Researcher: The target is an exosome subunit from Archaea.

Target sequence: MQQIKQITITTICHATEDPNMVVEAAQHILPSDCLDDIVFERDSLRGHHGNPIILLEAKIKKKEIVQAIMERLSSGLNGLDKEILLREIGLHVEKGSLYIRLDKQAALQGEFKLCTADPIRVRIRFGKGRIEDIIEICKGFGISP

Starting antibody Fv: VH: QVQLQESGPGLVKPSETLSLTCTVSGFIDETKPYHWVRQAPGKGLEWLGVIFFPTLIEYNTPFTSRLTISVDTSKNQFSLKLSSVTAADTAVYYCARAHLTAMEHWGQGTLVTVSS VL: EIVLTQSPDFQSVTPKEKVTITCRASQSISSSLHWYQQKPDQSPKLLIKHATTLQSGIPSRFSGSGSGTDFTLTINSLEAEDAATYYCQQAYEIPFTFGQGTKLEIK

Structure prediction before any mutation:
């Protein structure tokens, strides 16, 4: 009875950023007791001027970890951001997935703040594709105004 | 399964702007990079550029002055404009979605011919 | 930019034979190399990621090896459906580049 099938966390580490700190920021989305079990896949490439760019991705399917991530998102998002997310949820849901964009600096400090510029991206894939079901599941984790 | 489909005019006059749209079934997945690649008839593949969301766009060197890649996420469209075209720009144009740096999903391609 | 040189340009092969295609990079690209198959009038299809990792859904007769500057795609027992053009692509630096292609035909 897994309501959420998978969570995908992605971000880009730019040349001016410390890769260890970008990974740490993304890891605050994960429960601390699971950090050794979750590996961020990475591809390193060089941009046009030799500047390093690192692409980072983690996929999480384990039910217990998926649930813990939802709880951390709920406790870390403030009431205004939760309200915005639910009010505009139709703009952030596609084919049963909800997309949440989080600020890297806030996440490094253990706080979750919605952001559009250079975010950590969280894709939450649900078992049921109806928007009404997705709203109910999110509210069940405390993502409600 | 994601599907990508290129669309645009098949014939473009020299010196004009080639304009293509890649329509993504469902939606544009902002966790993935999207690429443009072309192939002249009987020739190999040529990488044109990529978007790493939200705003990091990279172009192949000879195209930096002529090529614009853009996205309209509300329409699920990933677009290419190539200005000042010549016969050398005649090719099949592909859009593709990557996992990290590997292009896993490709559109069917659309032939663009540059001719008077 | 990084130039990828494939060898051979063309090969006519008999079914069941082992086929080896090489890709040489003009500088070290570590393992940041991908292989694609393109059948006539079709889009490219990803075969191998990061020199050695077989893409999901690709038959196990395909394998990749190498790192640095010298890379190899191997088809251990060629089937008729493998007649196609094969491309390597480096993902080590922008601009991404492709090899010139290797065309395989069935005898």
């Amino acid at each position: 009875m897994q309501q959420i099938k998978q969570i995908t966390i992605t971000t880009i580490c730019h040349a001016t950023e410390d890769p260890n700190m970008v990974v740490e920021a993304a890891q605050h989305i994960l429960p601390s007791d699971c950090l050794d079990d979750i590996v961020f896949e990475r591809d390193s490439l060089r941009g046009h001027h030799g500047n390093p760019i690192i692409l980072l991705e983690a996929k999480i399917k384990k039910k217990e970890i998926v649930q813990a991530i939802m709880e951390r998102l709920s406790s870390g998002l403030n009431g205004l951001d939760k309200e915005i997310l639910l009010r505009e949820i139709g703009l952030h849901v596609e084919k049963g997935s909800l997309y949440i964009r989080l600020d890297k600096q806030a996440a490094l400090q253990g706080e979750f703040k919605l952001c559009t510029a250079d975010p950590i991206r969280v894709r939450i894939r649900f078992g049921k594709g109806r928007i009404e079901d997705i709203i109910e599941i999110c509210k069940g984790f405390g993502i409600s105004p | 399964q994601v599907q990508l489909q290129e669309s645009g005019p098949g014939l473009v006059k020299p010196s004009e702007t080639l304009s293509l749209t890649c329509t993504v079934s469902g939606f544009i997945d902002e966790t993935k990079p999207y690429h443009w690649v072309r192939q002249a008839p009987g020739k190999g593949l040529e990488w044109l550029g990529v978007i790493f969301f939200p705003t990091l766009i990279e172009y192949n060197t000879p195209f930096t002055s002529r090529l614009t890649i853009s996205v309209d996420t509300s329409k699920n469209q990933f677009s290419l404009k190539l200005s000042s075209v010549t016969a050398a720009d005649t090719a099949v144009y592909y859009c593709a979605r990557a996992h990290l740096t590997a292009m896993e999903h490709w559109g069917q391609g659309t032939l663009v011919t540059v001719s008077s | 930019e990084i130039v990828l040189t494939q060898s051979p340009d063309f090969q006519s092969v008999t079914p069941k034979e082992k086929v080896t295609i090489t890709c040489r990079a003009s500088q070290s690209i570590s393992s940041s190399l991908h292989w694609y198959q393109q059948k006539p009038d079709q889009s490219p299809k990803l075969l191998i990621k990061h020199a050695t990792t077989l893409q999901s859904g690709i038959p196990s007769r395909f394998s990749g090896s190498g790192s640095g500057t010298d890379f190899t795609l191997t088809i251990n027992s060629l089937e008729a459906e493998d007649a196609a053009t094969y491309y390597c692509q480096q993902a080590y630096e922008i601009p991404f580049t492709f090899g010139q292609g290797t065309k395989l035909e069935i005898k």

Every structure and effect described here is a computed prediction, not a measurement.

Numbering each chain sequentially, what does VH Y59->H in CDR-H2 do?

Modeller: Predicted binding is unchanged. The tyrosine only grazes target H48, and histidine finds no lasting partner, so little seems at stake here. The starting Fv remains the working design.

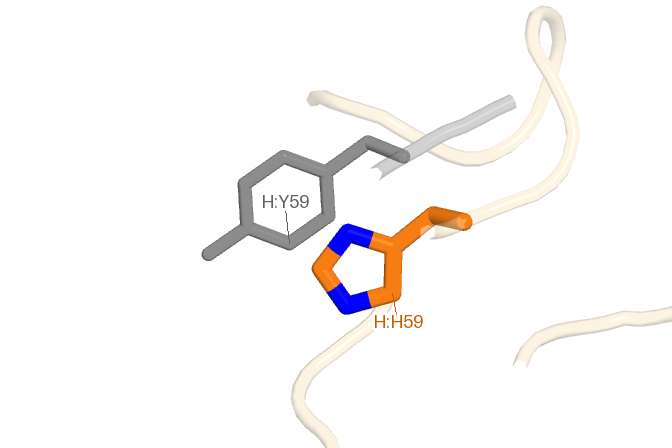
VH Y59->H, with the old side chain gray and the new one orange; target residues, blue in close-ups, are too distant to appear. The close-ups each come from a single predicted structure, whose polar contacts are dashed; a bond that most other predictions lack is treated as absent in the text.

Researcher: And VH E30->D in CDR-H1?

Modeller: It is computed to be neutral and is not kept. Glutamate forms salt bridges with target R101 and R121, while the shorter aspartate reaches only R101. A new contact between VH F52 and target L45 may offset the loss.

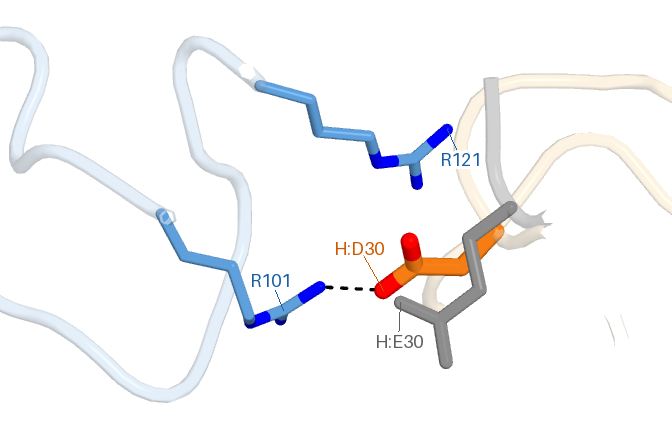
VH E30->D with target R101 and R121.

Researcher: What about VH F27->K together with VH K32->D?

Modeller: Predicted binding is far weaker, so both are dropped. Phenylalanine lies against target E94, K95 and Y99, whereas lysine merely brushes L91 and H92. Reversing the charge at VH 32 trades a salt bridge with target E57 for one with R121. Either mutation, or both, could be responsible.

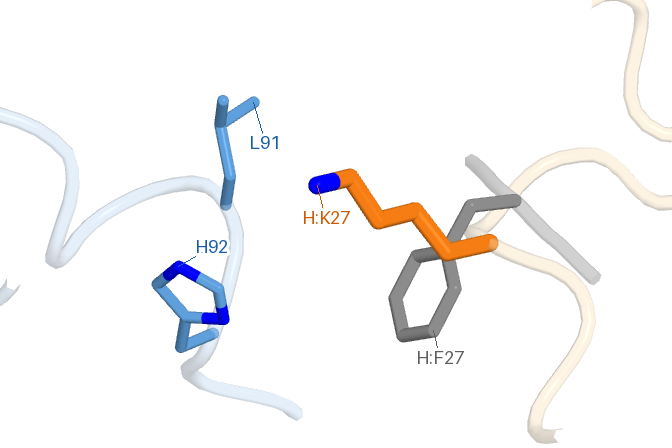
VH F27->K with target L91 and H92, the old binder overlaid on the new pose.

Researcher: How does VH F27->V fare alone?

Modeller: Predicted binding holds level, and phenylalanine stays. Valine still rests against target E94 and K95 but loses Y99, suggesting that the aromatic ring is dispensable.

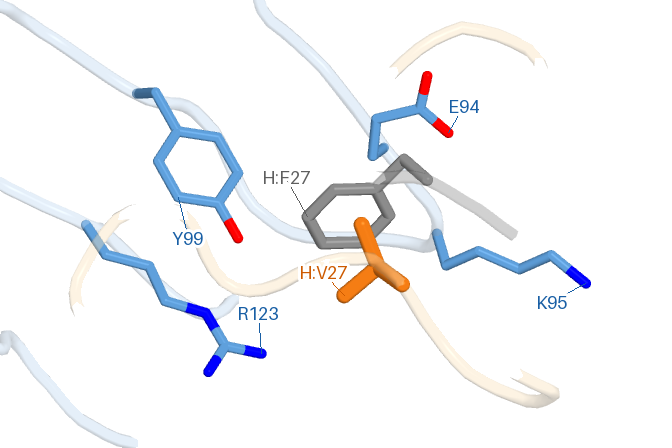
VH F27->V with target E94, K95, Y99 and R123.

Researcher: The next round pairs VH F27->D with VL S31->N.

Modeller: Predicted binding is improved, and both enter the working design. Aspartate stays against target K95 and hydrogen-bonds to its backbone; an acid plausibly suits that lysine's charge. The VH I28 backbone also gains a hydrogen bond to target Y99. VL 31 has no stable target contact before or after, though neither mutation is tested alone.

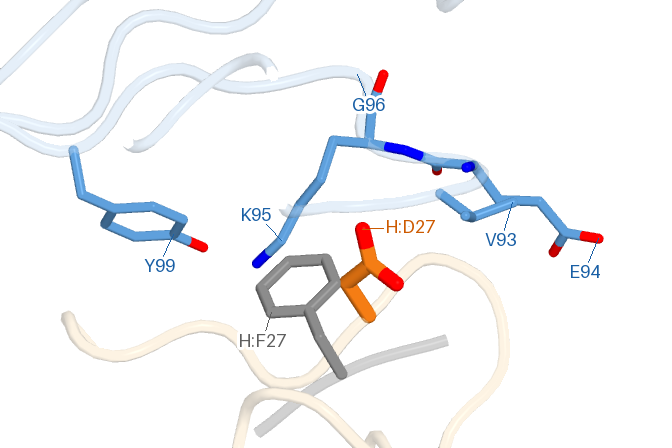
VH F27->D with target E94, K95, G96 and Y99.

Researcher: What happens with VH D29->E?

Modeller: The variant is predicted to bind more weakly and is set aside. Glutamate keeps the salt bridge to target R123 but loses aspartate's packing against it. The hydrogen bond from VH I28 to target Y99 disappears, and VH D27 sits near the like-charged target E94. The extra length may shift the loop.

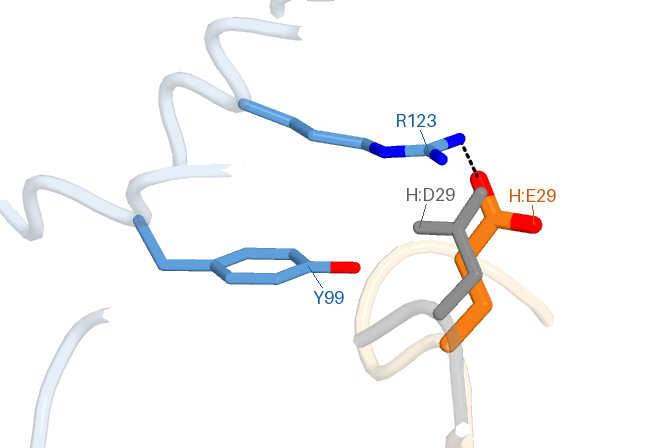
VH D29->E with target Y99 and R123.

Researcher: And VH H99->Y in CDR-H3?

Modeller: There is no real change in predicted binding, so histidine remains. It hydrogen-bonds to target E41 and E57; tyrosine keeps the E41 bond and leans against both, apparently an even trade.

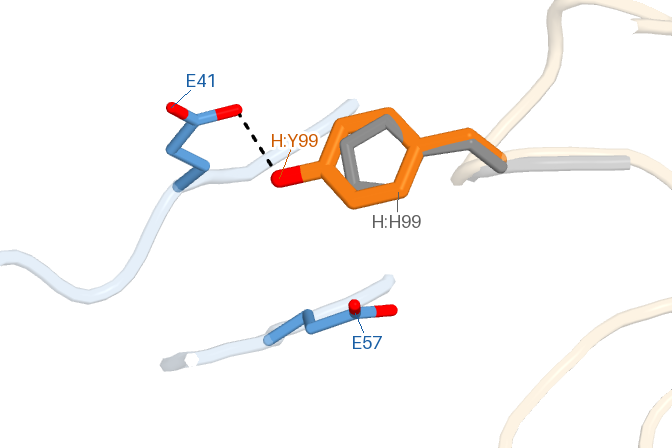
VH H99->Y with target E41 and E57.

Researcher: What does VL S32->L do in CDR-L1?

Modeller: This mutation is computed to be favorable and is carried forward. Serine hardly reaches target S44, while leucine settles against D43. The larger side chain probably adds useful surface contact along this strand.

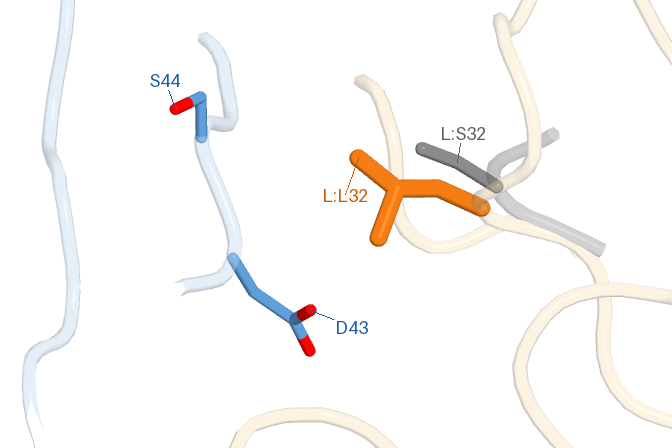
VL S32->L with target D43 and S44.

Researcher: How about VH F52->L?

Modeller: Predicted binding is about the same, and the working design stands. The ring contacts target I12 and L55, whereas leucine only skims I12. New packing elsewhere, including VH T31 against target Y99, may compensate.

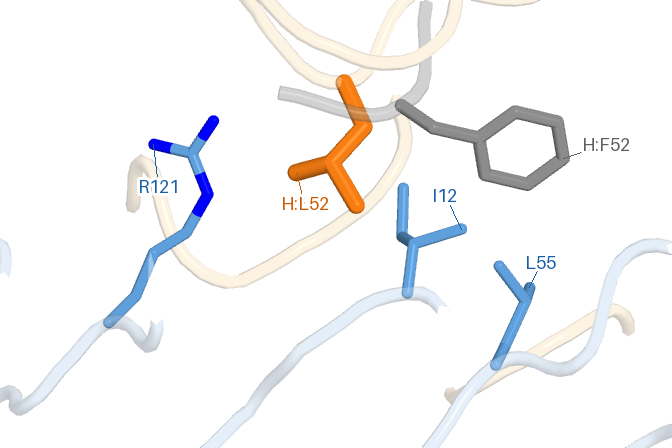
VH F52->L with target I12, L55 and R121.

Researcher: What comes of VH D29->V?

Modeller: It leaves predicted binding unchanged and is not adopted. Valine gives up the packing and salt bridge with target R123 and finds no replacement. However, VH D27 now pairs with that arginine and hydrogen-bonds to target Y99, perhaps covering the loss.

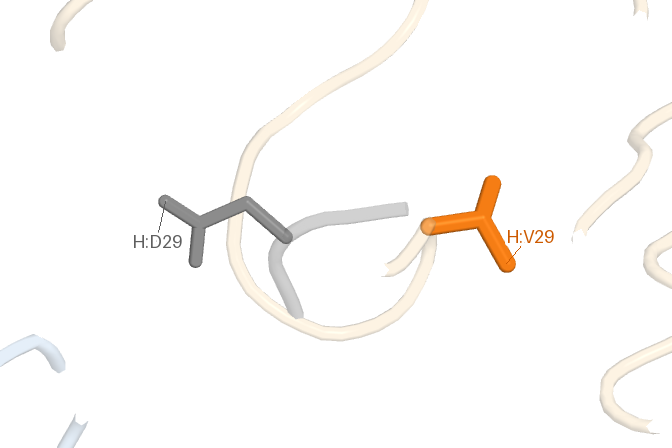
VH D29->V, the old binder overlaid on the new pose, with no target residue near enough to draw.

Researcher: And VL L32->Q?

Modeller: Predicted binding is reduced, so leucine stays. Glutamine hydrogen-bonds to target D43 and the S44 backbone, but leucine's packing is gone, as is that of VL F96 against target L45. The new bonds may not repay the cost of removing water from polar groups.

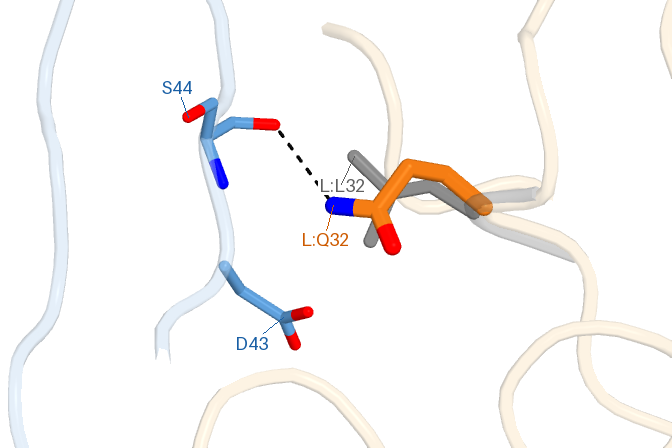
VL L32->Q with target D43 and S44.

Researcher: What is the effect of VH P54->L in CDR-H2?

Modeller: The Fv is predicted to bind more tightly, and leucine joins the working design. Proline's contact with target P119 is lost, and leucine itself scarcely meets R121. Its neighbour VH F53, though, gains packing against target T10, T11 and I12. Removing proline's backbone constraint may let that ring settle onto the strand.

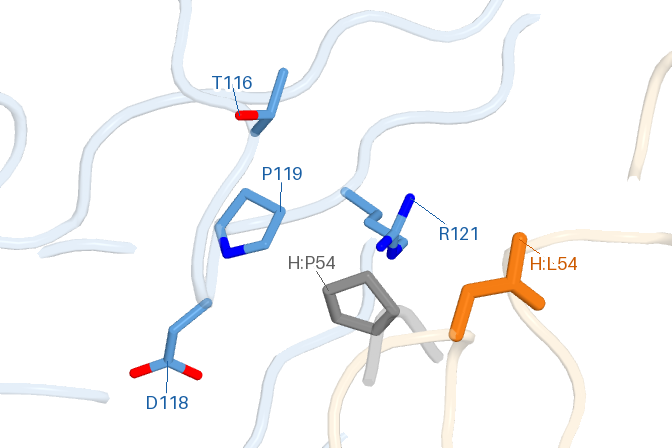
VH P54->L with target T116, D118, P119 and R121.

Researcher: How does VH D29->M compare?

Modeller: It is computed to be unfavorable and is discarded. As with valine, contact with target R123 vanishes and VH D27 takes over the salt bridge. Here, however, VH D27 also stops packing against target K95, and VH E30 loses its backbone hydrogen bond to target Y99. That may explain the difference, although the working design has also changed since the valine round.

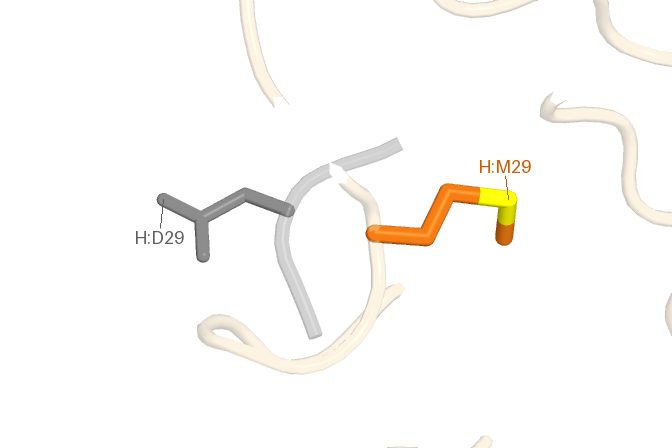
VH D29->M, the old binder overlaid on the new pose, with no target residue near enough to draw.

Researcher: What about VH K32->Y with VL I94->Q?

Modeller: Together they weaken predicted binding, and neither is kept. Tyrosine replaces a like-charge approach to target K59 with a hydrogen bond, but forfeits the E57 salt bridge. Glutamine preserves isoleucine's contacts with target L45 through H48. The lost bridge is a plausible cause, but the pair cannot be separated.

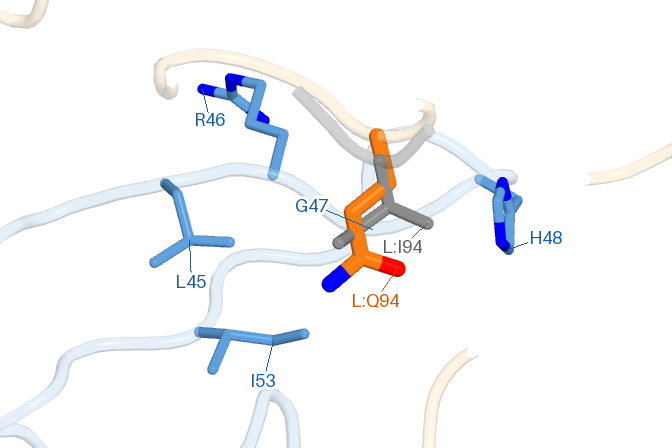
VL I94->Q with target L45, R46, G47, H48 and I53.

Researcher: Which design comes out best overall?

Modeller: The one carrying VH F27->D, VH P54->L, VL S31->N and VL S32->L. Its predicted binding is far stronger than at the start, and its interface is modelled with confidence.

Final sequence: VH: QVQLQESGPGLVKPSETLSLTCTVSGDIDETKPYHWVRQAPGKGLEWLGVIFFLTLIEYNTPFTSRLTISVDTSKNQFSLKLSSVTAADTAVYYCARAHLTAMEHWGQGTLVTVSS VL: EIVLTQSPDFQSVTPKEKVTITCRASQSISNLLHWYQQKPDQSPKLLIKHATTLQSGIPSRFSGSGSGTDFTLTINSLEAEDAATYYCQQAYEIPFTFGQGTKLEIK

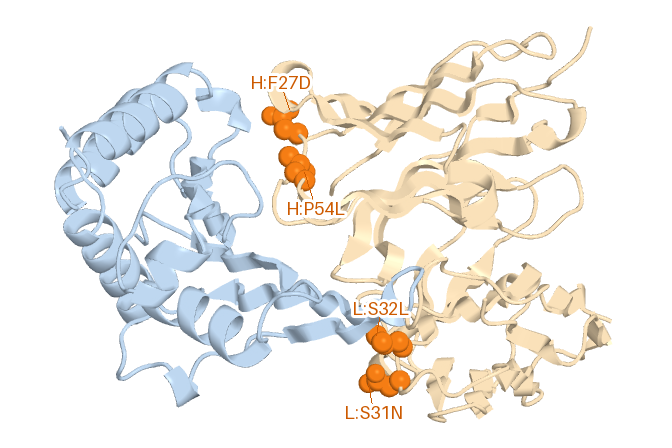
The final complex, with the target pale blue, the binder pale orange and side chains that differ from the start as orange spheres.

Researcher: So what does this target want from a binder?

Modeller: The predictions favor an acidic CDR-H1, with VH D27 facing target K95, VH D29 facing R123, and VH E30 facing R101 and R121. Alongside them, VH K32 pairs with target E57.

They also favor hydrophobic side chains across the target's strands: VH F53 over T10 through I12, apparently helped by leucine instead of proline at VH 54, and VL L32 against D43. The modelled interface further rests on positions never varied alone: VH L100 covers target E41 through D43 and L55, VH T101 and VL H50 hydrogen-bond to target D43, and VL Y92 and VL I94 pair backbones with target R46.

The predictions argue against long side chains such as glutamate or methionine at VH 29, and against glutamine at VL 32. Replacing VH K32 also calls for caution: both rounds that do so reduce predicted binding, though each includes another mutation.